Researcher: The target is a YokE-like PH domain-containing protein from Actinomycetes.

Target sequence: MSESELKRVLHPYLRKETVKVALSVYLGAGWRRAVLGVTERRVLLVKSAYWSVRDKGLLWADPLDEVALGGRPRELHMQGMYTGNTYVRVRRADGSTFRLNPRTNFMGGGDGTRRSVERLYASVENRF

Starting binder: SLRERFDRLDDEFEPVAIRLFADEDDEVEDAVPPATPEDQRTFEALARILFPMYRRMQELAGQ

Predicted structure:
Amino acid sequence: MSESELKRVLHPYLRKETVKVALSVYLGAGWRRAVLGVTERRVLLVKSAYWSVRDKGLLWADPLDEVALGGRPRELHMQGMYTGNTYVRVRRADGSTFRLNPRTNFMGGGDGTRRSVERLYASVENRF
Amino acid sequence: SLRERFDRLDDEFEPVAIRLFADEDDEVEDAVPPATPEDQRTFEALARILFPMYRRMQELAGQ
Repeated sequence: MSESELKRVLHPYLRKETVKVALSVYLGAGWRRAVLGVTERRVLLVKSAYWSVRDKGLLWADPLDEVALGGRPRELHMQGMYTGNTYVRVRRADGSTFRLNPRTNFMGGGDGTRRSVERLYASVENRF
Repeated sequence: SLRERFDRLDDEFEPVAIRLFADEDDEVEDAVPPATPEDQRTFEALARILFPMYRRMQELAGQ
């Protein structure tokens, strides 16, 4: 749940790099959980268990400059909410796209999630 | 231990939920077998067991 717990899940997959952003996400319709990490070089997605954050294996890692984010959350944030239905859209280096639902756990996110999403958009500069 | 039992049940939960509720947006790469009538019962049983264990573990961590 804490940022340090999320960074611990990312740690086995780092290659002499530092995590700038670590974020708990639920994928698609919300039945798969993962940890999204951004370093100075890459974006990584590590599979997690559903109820608790645990390292269940690397799903992918792409060079940072080859990953793009969809529309900024700020436009969706004009009402001051991440309601659990707010999605971050990601385009991978291979051109495929998918949706992330940033949530601290299966019940939703809080202020920490909002701040982490803001840092995500600050750290991944490409848009689509 | 409580943690070990929780983690085993947690690992059993996702495949059942995926068979029952996943759609194309869940990015499931492999073919997902059709859900069975037993899957709904298994999902409900796992949720009934996991939720109290999750709550207890949160309480213990909050001490």

Modeller: Every structure and change in binding here is predicted, not measured.

Researcher: Would one expect E14N/E27Q to bind less well than the starting design?

Modeller: No, comparable binding is expected, so the starting design stays. In the binder's first helix, N14 trades salt bridges with target R32 and K47 for a hydrogen bond to the target's W31 backbone and packing on Y50. In the binder's loop, Q27 still rests on target F98 but loses a backbone hydrogen bond to R32. Gains and losses may cancel.

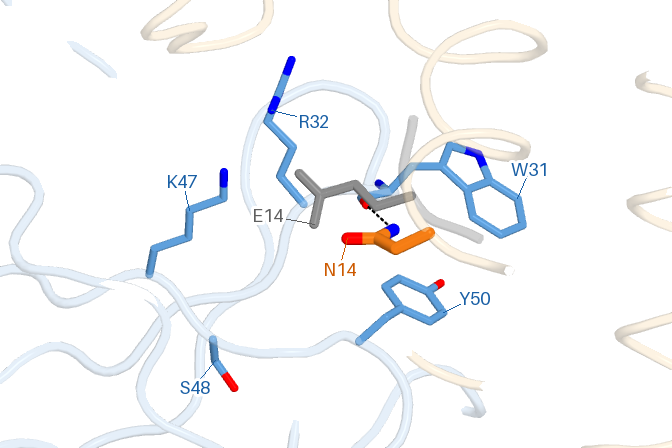
E14N near target W31, R32, K47 and Y50, with the old side chain gray, the new one orange and target residues blue. Here and below, any dashes link polar atoms that lie close in one sampled model; the description keeps to bonds found in a majority of the models.

Researcher: Is D10E/F21W/D25E predicted to be enhancing, neutral or detrimental?

Modeller: Strongly detrimental. Binder D10, in the first helix, hydrogen-bonds to the backbone of target Y50, W51 and S52. The longer glutamate misses Y50, perhaps because this loop suits a short side chain. Binder W21 and E25 keep their predecessors' contacts with target W31 and R99, though either could share the blame.

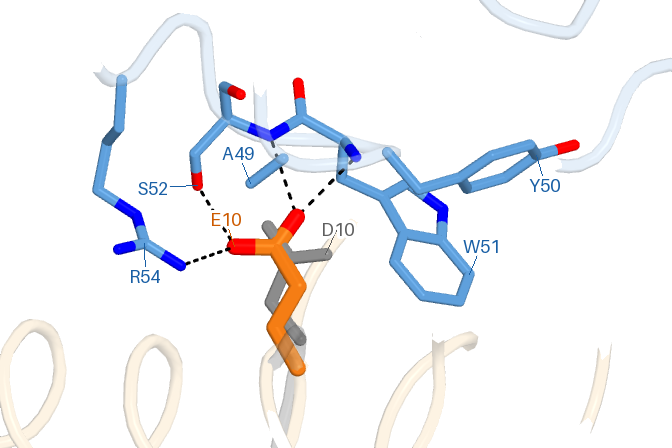
D10E beside target Y50, W51, S52 and R54.

Researcher: Should D7E/D10N keep, gain or lose binding?

Modeller: It is likely to lose a great deal, and no reliable bound structure emerges. Both binder aspartates formed salt bridges with target R54. Lengthening one and neutralizing the other may disrupt that pairing.

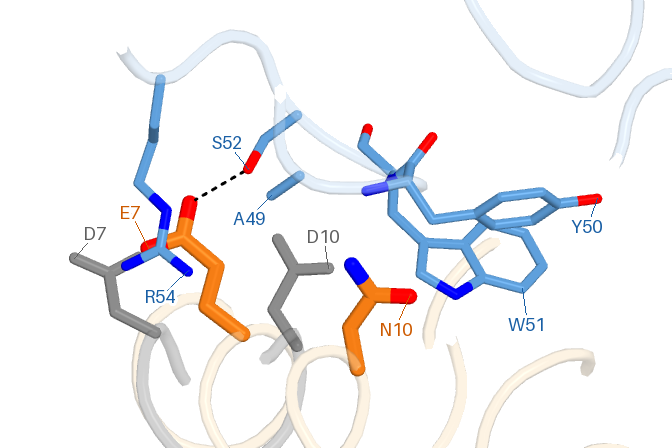
D7E and D10N near target W51, S52 and R54.

Researcher: Does D10K/D23L/D25Q raise predicted binding?

Modeller: It lowers it sharply, leaving the placement uncertain. Binder K10 would bring positive charge toward target R54, and Q25 in the loop cannot keep the salt bridge to target R99. Binder D23 only grazed target A29, so its replacement seems less suspect.

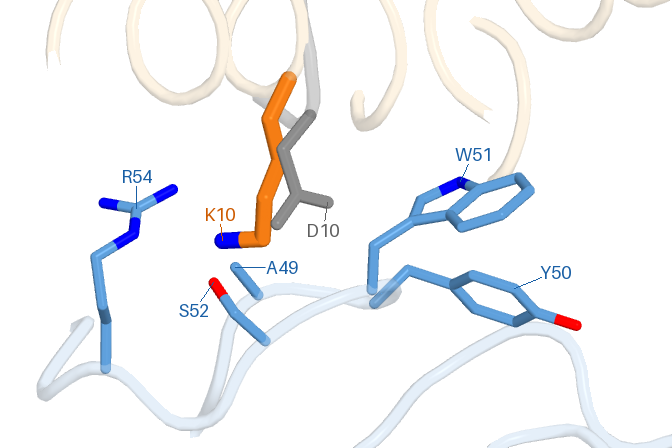
D10K, overlaid on the earlier design's pose, near target Y50, W51, S52 and R54.

Researcher: Would one expect weaker binding from D23P/E27Q/M53I?

Modeller: No, better binding is expected, and this becomes the best design so far. Binder Q27 stays against target F98, while neither P23 in the loop nor I53 in the second helix makes lasting contact. Proline might stiffen the loop, but the contacts don't explain the gain.

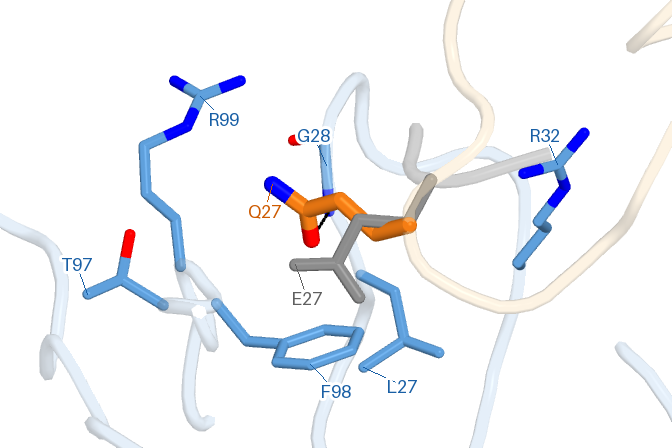
E27Q near target L27, R32 and F98.

Researcher: How would you classify the predicted effect of adding F6L/F13W/V28F?

Modeller: Enhancing, so all three carry forward. In the binder's loop, V28 touched target L27 and L59, and F28 also reaches R32 and K47, whose long side chains offer a ring nonpolar surface. In the first helix, W13 keeps the packing on target W31, Y50 and W51, while L6 only brushes W51. Fuller packing plausibly helps, though no mutation is isolated.

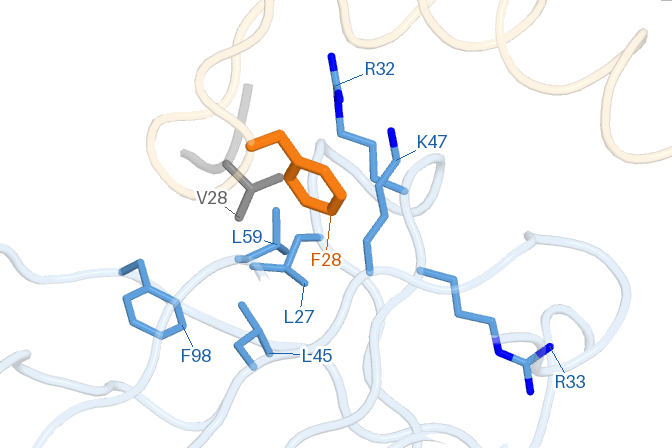
V28F among target L27, R32, K47 and L59.

Researcher: Is D10Y/F28M/Y54R likely to keep, gain or lose binding?

Modeller: Likely to lose it heavily against the best design so far, with no dependable docking. Tyrosine is bulky for binder D10's place against the target backbone. M28 gives up the ring, and the binder's second helix loses the tyrosine that lay on target W51 and F106. Any of these could matter.

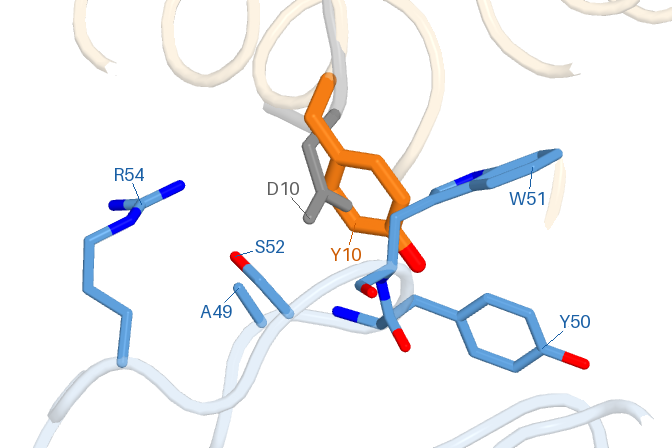
D10Y, overlaid on the earlier design's pose, beside target Y50, W51 and S52.

Researcher: Does F21D/Q27N raise binding in the predictions?

Modeller: No, it falls steeply. Binder F21, late in the first helix, lay against target W31. Aspartate adds a salt bridge to target R32 and a hydrogen bond to the A29 backbone, but probably substitutes poorly for a ring. The shorter binder N27 loses glutamine's hydrogen bond to target W60 and its packing on L27.

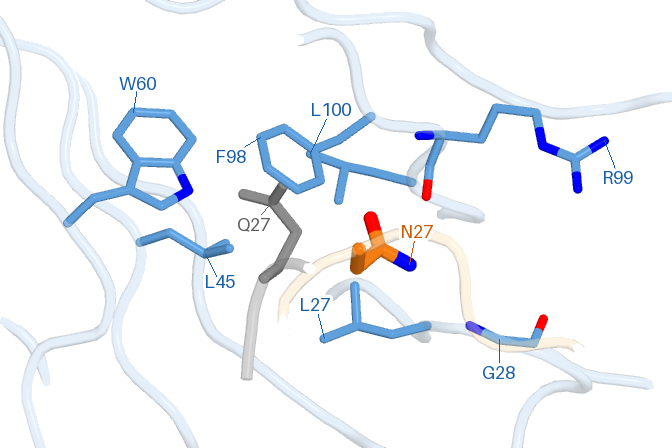
Q27N near target L27, W60 and F98.

Researcher: Would one anticipate R3M/I18D/Q27M binding less well?

Modeller: Yes, much weaker binding is anticipated. Binder M27 packs on target L27, L45 and F98 but forfeits the W60 hydrogen bond. In the first helix, position 3 remains peripheral, and D18 adds a salt bridge to target R32, where isoleucine simply packed. Again a new charge pair fails to rescue a candidate.

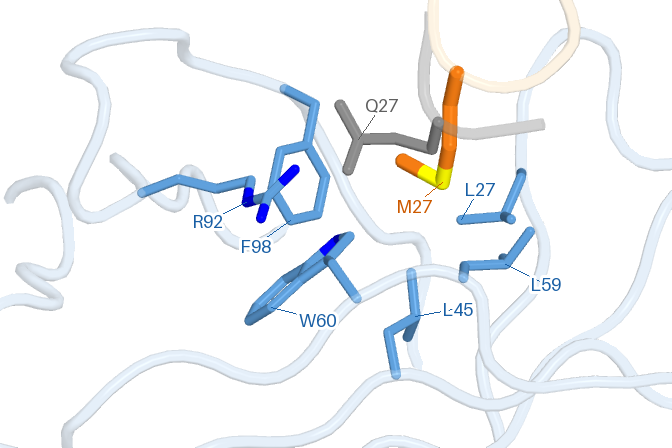
Q27M near target L27, L45, W60 and F98.

Researcher: Enhancing, neutral or detrimental for E14N/A22R?

Modeller: Predicted to be enhancing, making it the best design so far. Binder N14 swaps a salt bridge with target K56 for the W31 backbone hydrogen bond and Y50 packing. In the loop, R22 loses alanine's contacts, but neighboring P23 now settles on target G28 and W31. E14N was also in the neutral first candidate, so its partner mutation or the changed background may matter.

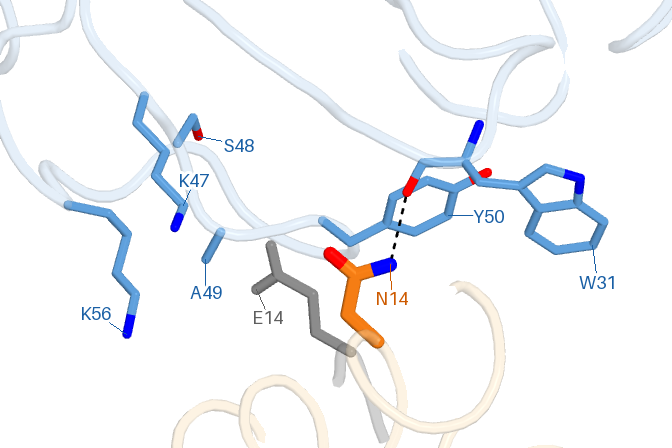
E14N near target W31, Y50 and K56.

Researcher: Should Q27L/F28K keep, gain or lose binding?

Modeller: A large loss is likely. Binder L27 cannot hydrogen-bond to target W60, and K28 leaves the site phenylalanine filled, perhaps repelled by target R32 and K47. The binder shifts, and its N14 loses hold of target W31 and Y50.

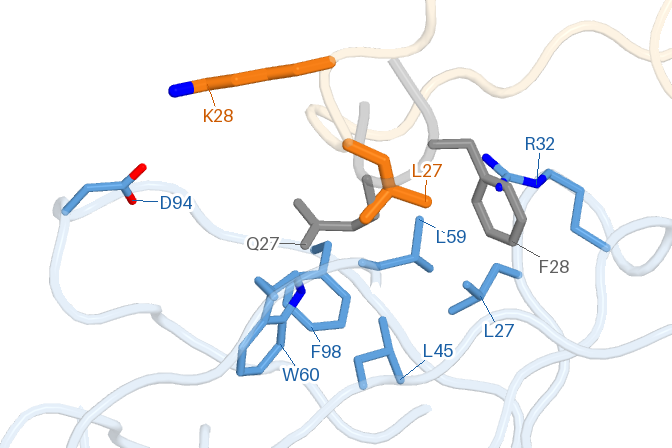
Q27L and F28K with target L27, R32, L59, W60 and D94.

Researcher: Does F21K/F28I raise modelled binding?

Modeller: It lowers it substantially. Binder K21 comes away from target W31, and I28 touches target F98 instead of L27, R32, K47 and L59. Losing both rings probably loosens this end of the interface.

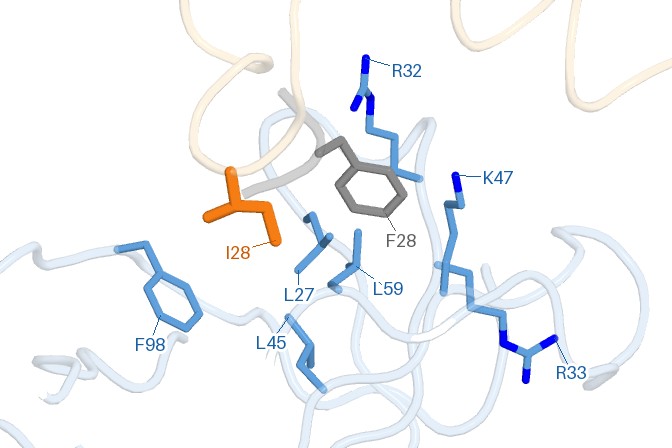
F28I with target L27, R32, K47, L59 and F98.

Researcher: Would one expect F43L/Q63L to bind less well?

Modeller: Yes, far weaker binding is expected. In the binder's second helix, the smaller L43 no longer reaches target W31, and binder N14 and P23 lose their W31 contacts too. At the binder's tail, L63 drops a hydrogen bond to the target's M1 backbone. I suspect the disturbance around W31 matters more.

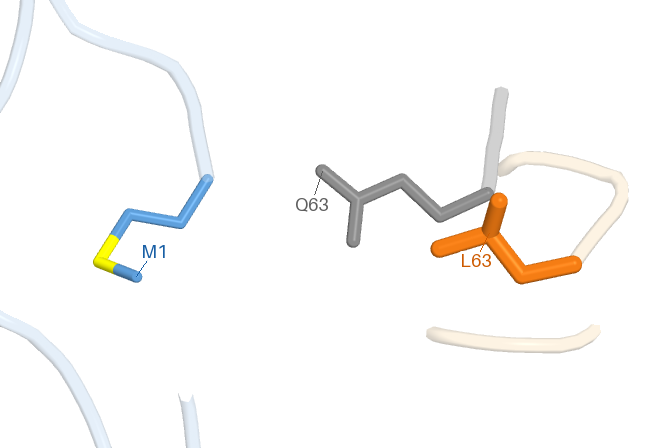
Q63L with target M1.

Researcher: How would you classify D7H/F28I/I53M?

Modeller: Strongly detrimental in the predictions, and the binder shifts position. Its H7 still touches target R54 but lacks the salt bridge, as well as the hydrogen bond to S52. Binder I28 keeps only target L59, suggesting it underfills the site. Position 53 stays clear of the target.

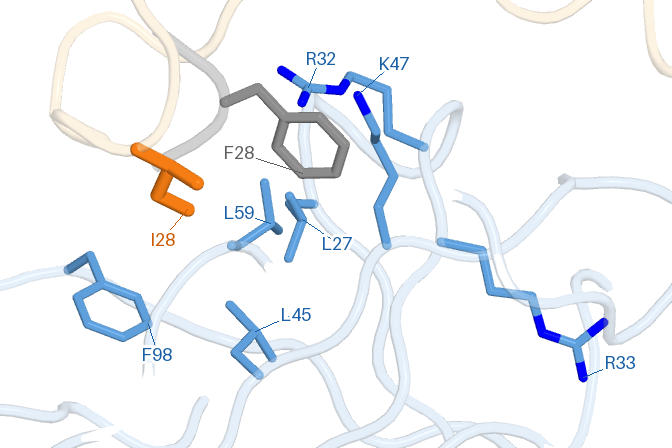
F28I with target L27, R32, K47 and L59.

Researcher: Is D11V/D26N/F28L likely to keep, gain or lose binding?

Modeller: Likely to lose much of it, with no trustworthy complex. Valine in the binder's first helix cannot make D11's salt bridges to target R54 and K56, and leucine removes the ring at 28. Binder D26 had only glancing contact with target T97 and F98, so it probably matters less.

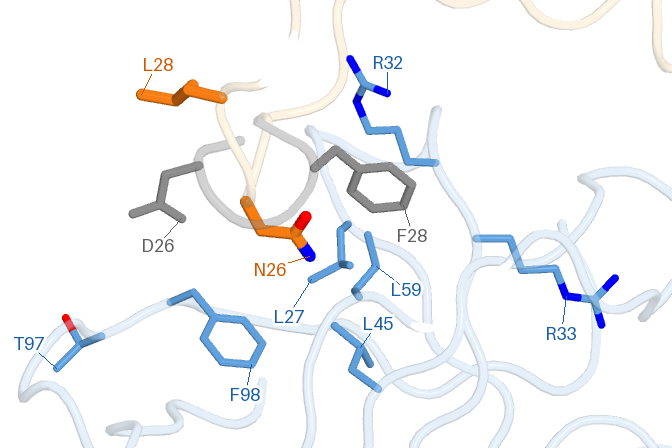
F28L and D26N, overlaid on the earlier design's pose, near target L27, R32, L59, T97 and F98.

Researcher: Does D11K/F21V raise predicted binding?

Modeller: No, it drops sharply, and the binder cannot be placed with confidence. Its K11 would face the like charges of target R54 and K56, while V21 offers target W31 much less surface than phenylalanine.

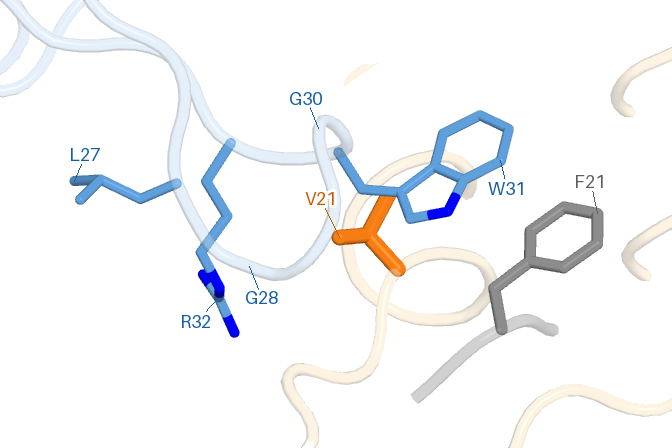
F21V, overlaid on the earlier design's pose, near target W31 and R32.

Researcher: Which design is best overall?

Modeller: The one carrying F6L/F13W/E14N/A22R/D23P/E27Q/V28F/M53I. It is predicted to bind far better than the start, with a confidently modelled interface.

Final sequence: SLRERLDRLDDEWNPVAIRLFRPEDDQFEDAVPPATPEDQRTFEALARILFPIYRRMQELAGQ

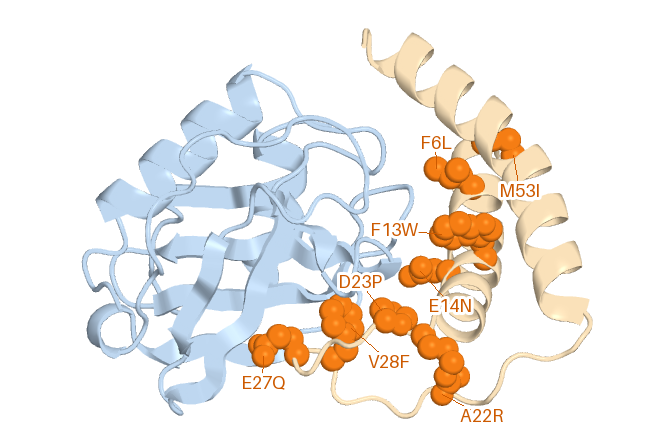
The final complex, with the target pale blue, the binder pale orange and side chains that differ from the start as orange spheres.

Researcher: What does this target want from a binder?

Modeller: The predictions favor aspartates at binder positions 7 and 11, facing the target's basic R54 and K56 patch, and at 10, against the backbone of Y50 to S52. They favor aromatic packing around the target's tryptophans: binder W13, F21 and F43 on W31, and W13, F51 and Y54, with L50, on W51. They also favor binder F28 against target L27, R32, K47 and L59, with Q27 hydrogen-bonding to target W60 and N14 to the W31 backbone.

They disfavor lengthening, neutralizing or reversing those aspartates, replacing the rings at 21, 28 or 43 with aliphatic or charged side chains, and giving up Q27's hydrogen bond. Since every candidate combines mutations, these preferences are inferred from patterns, and no single residue's contribution is established.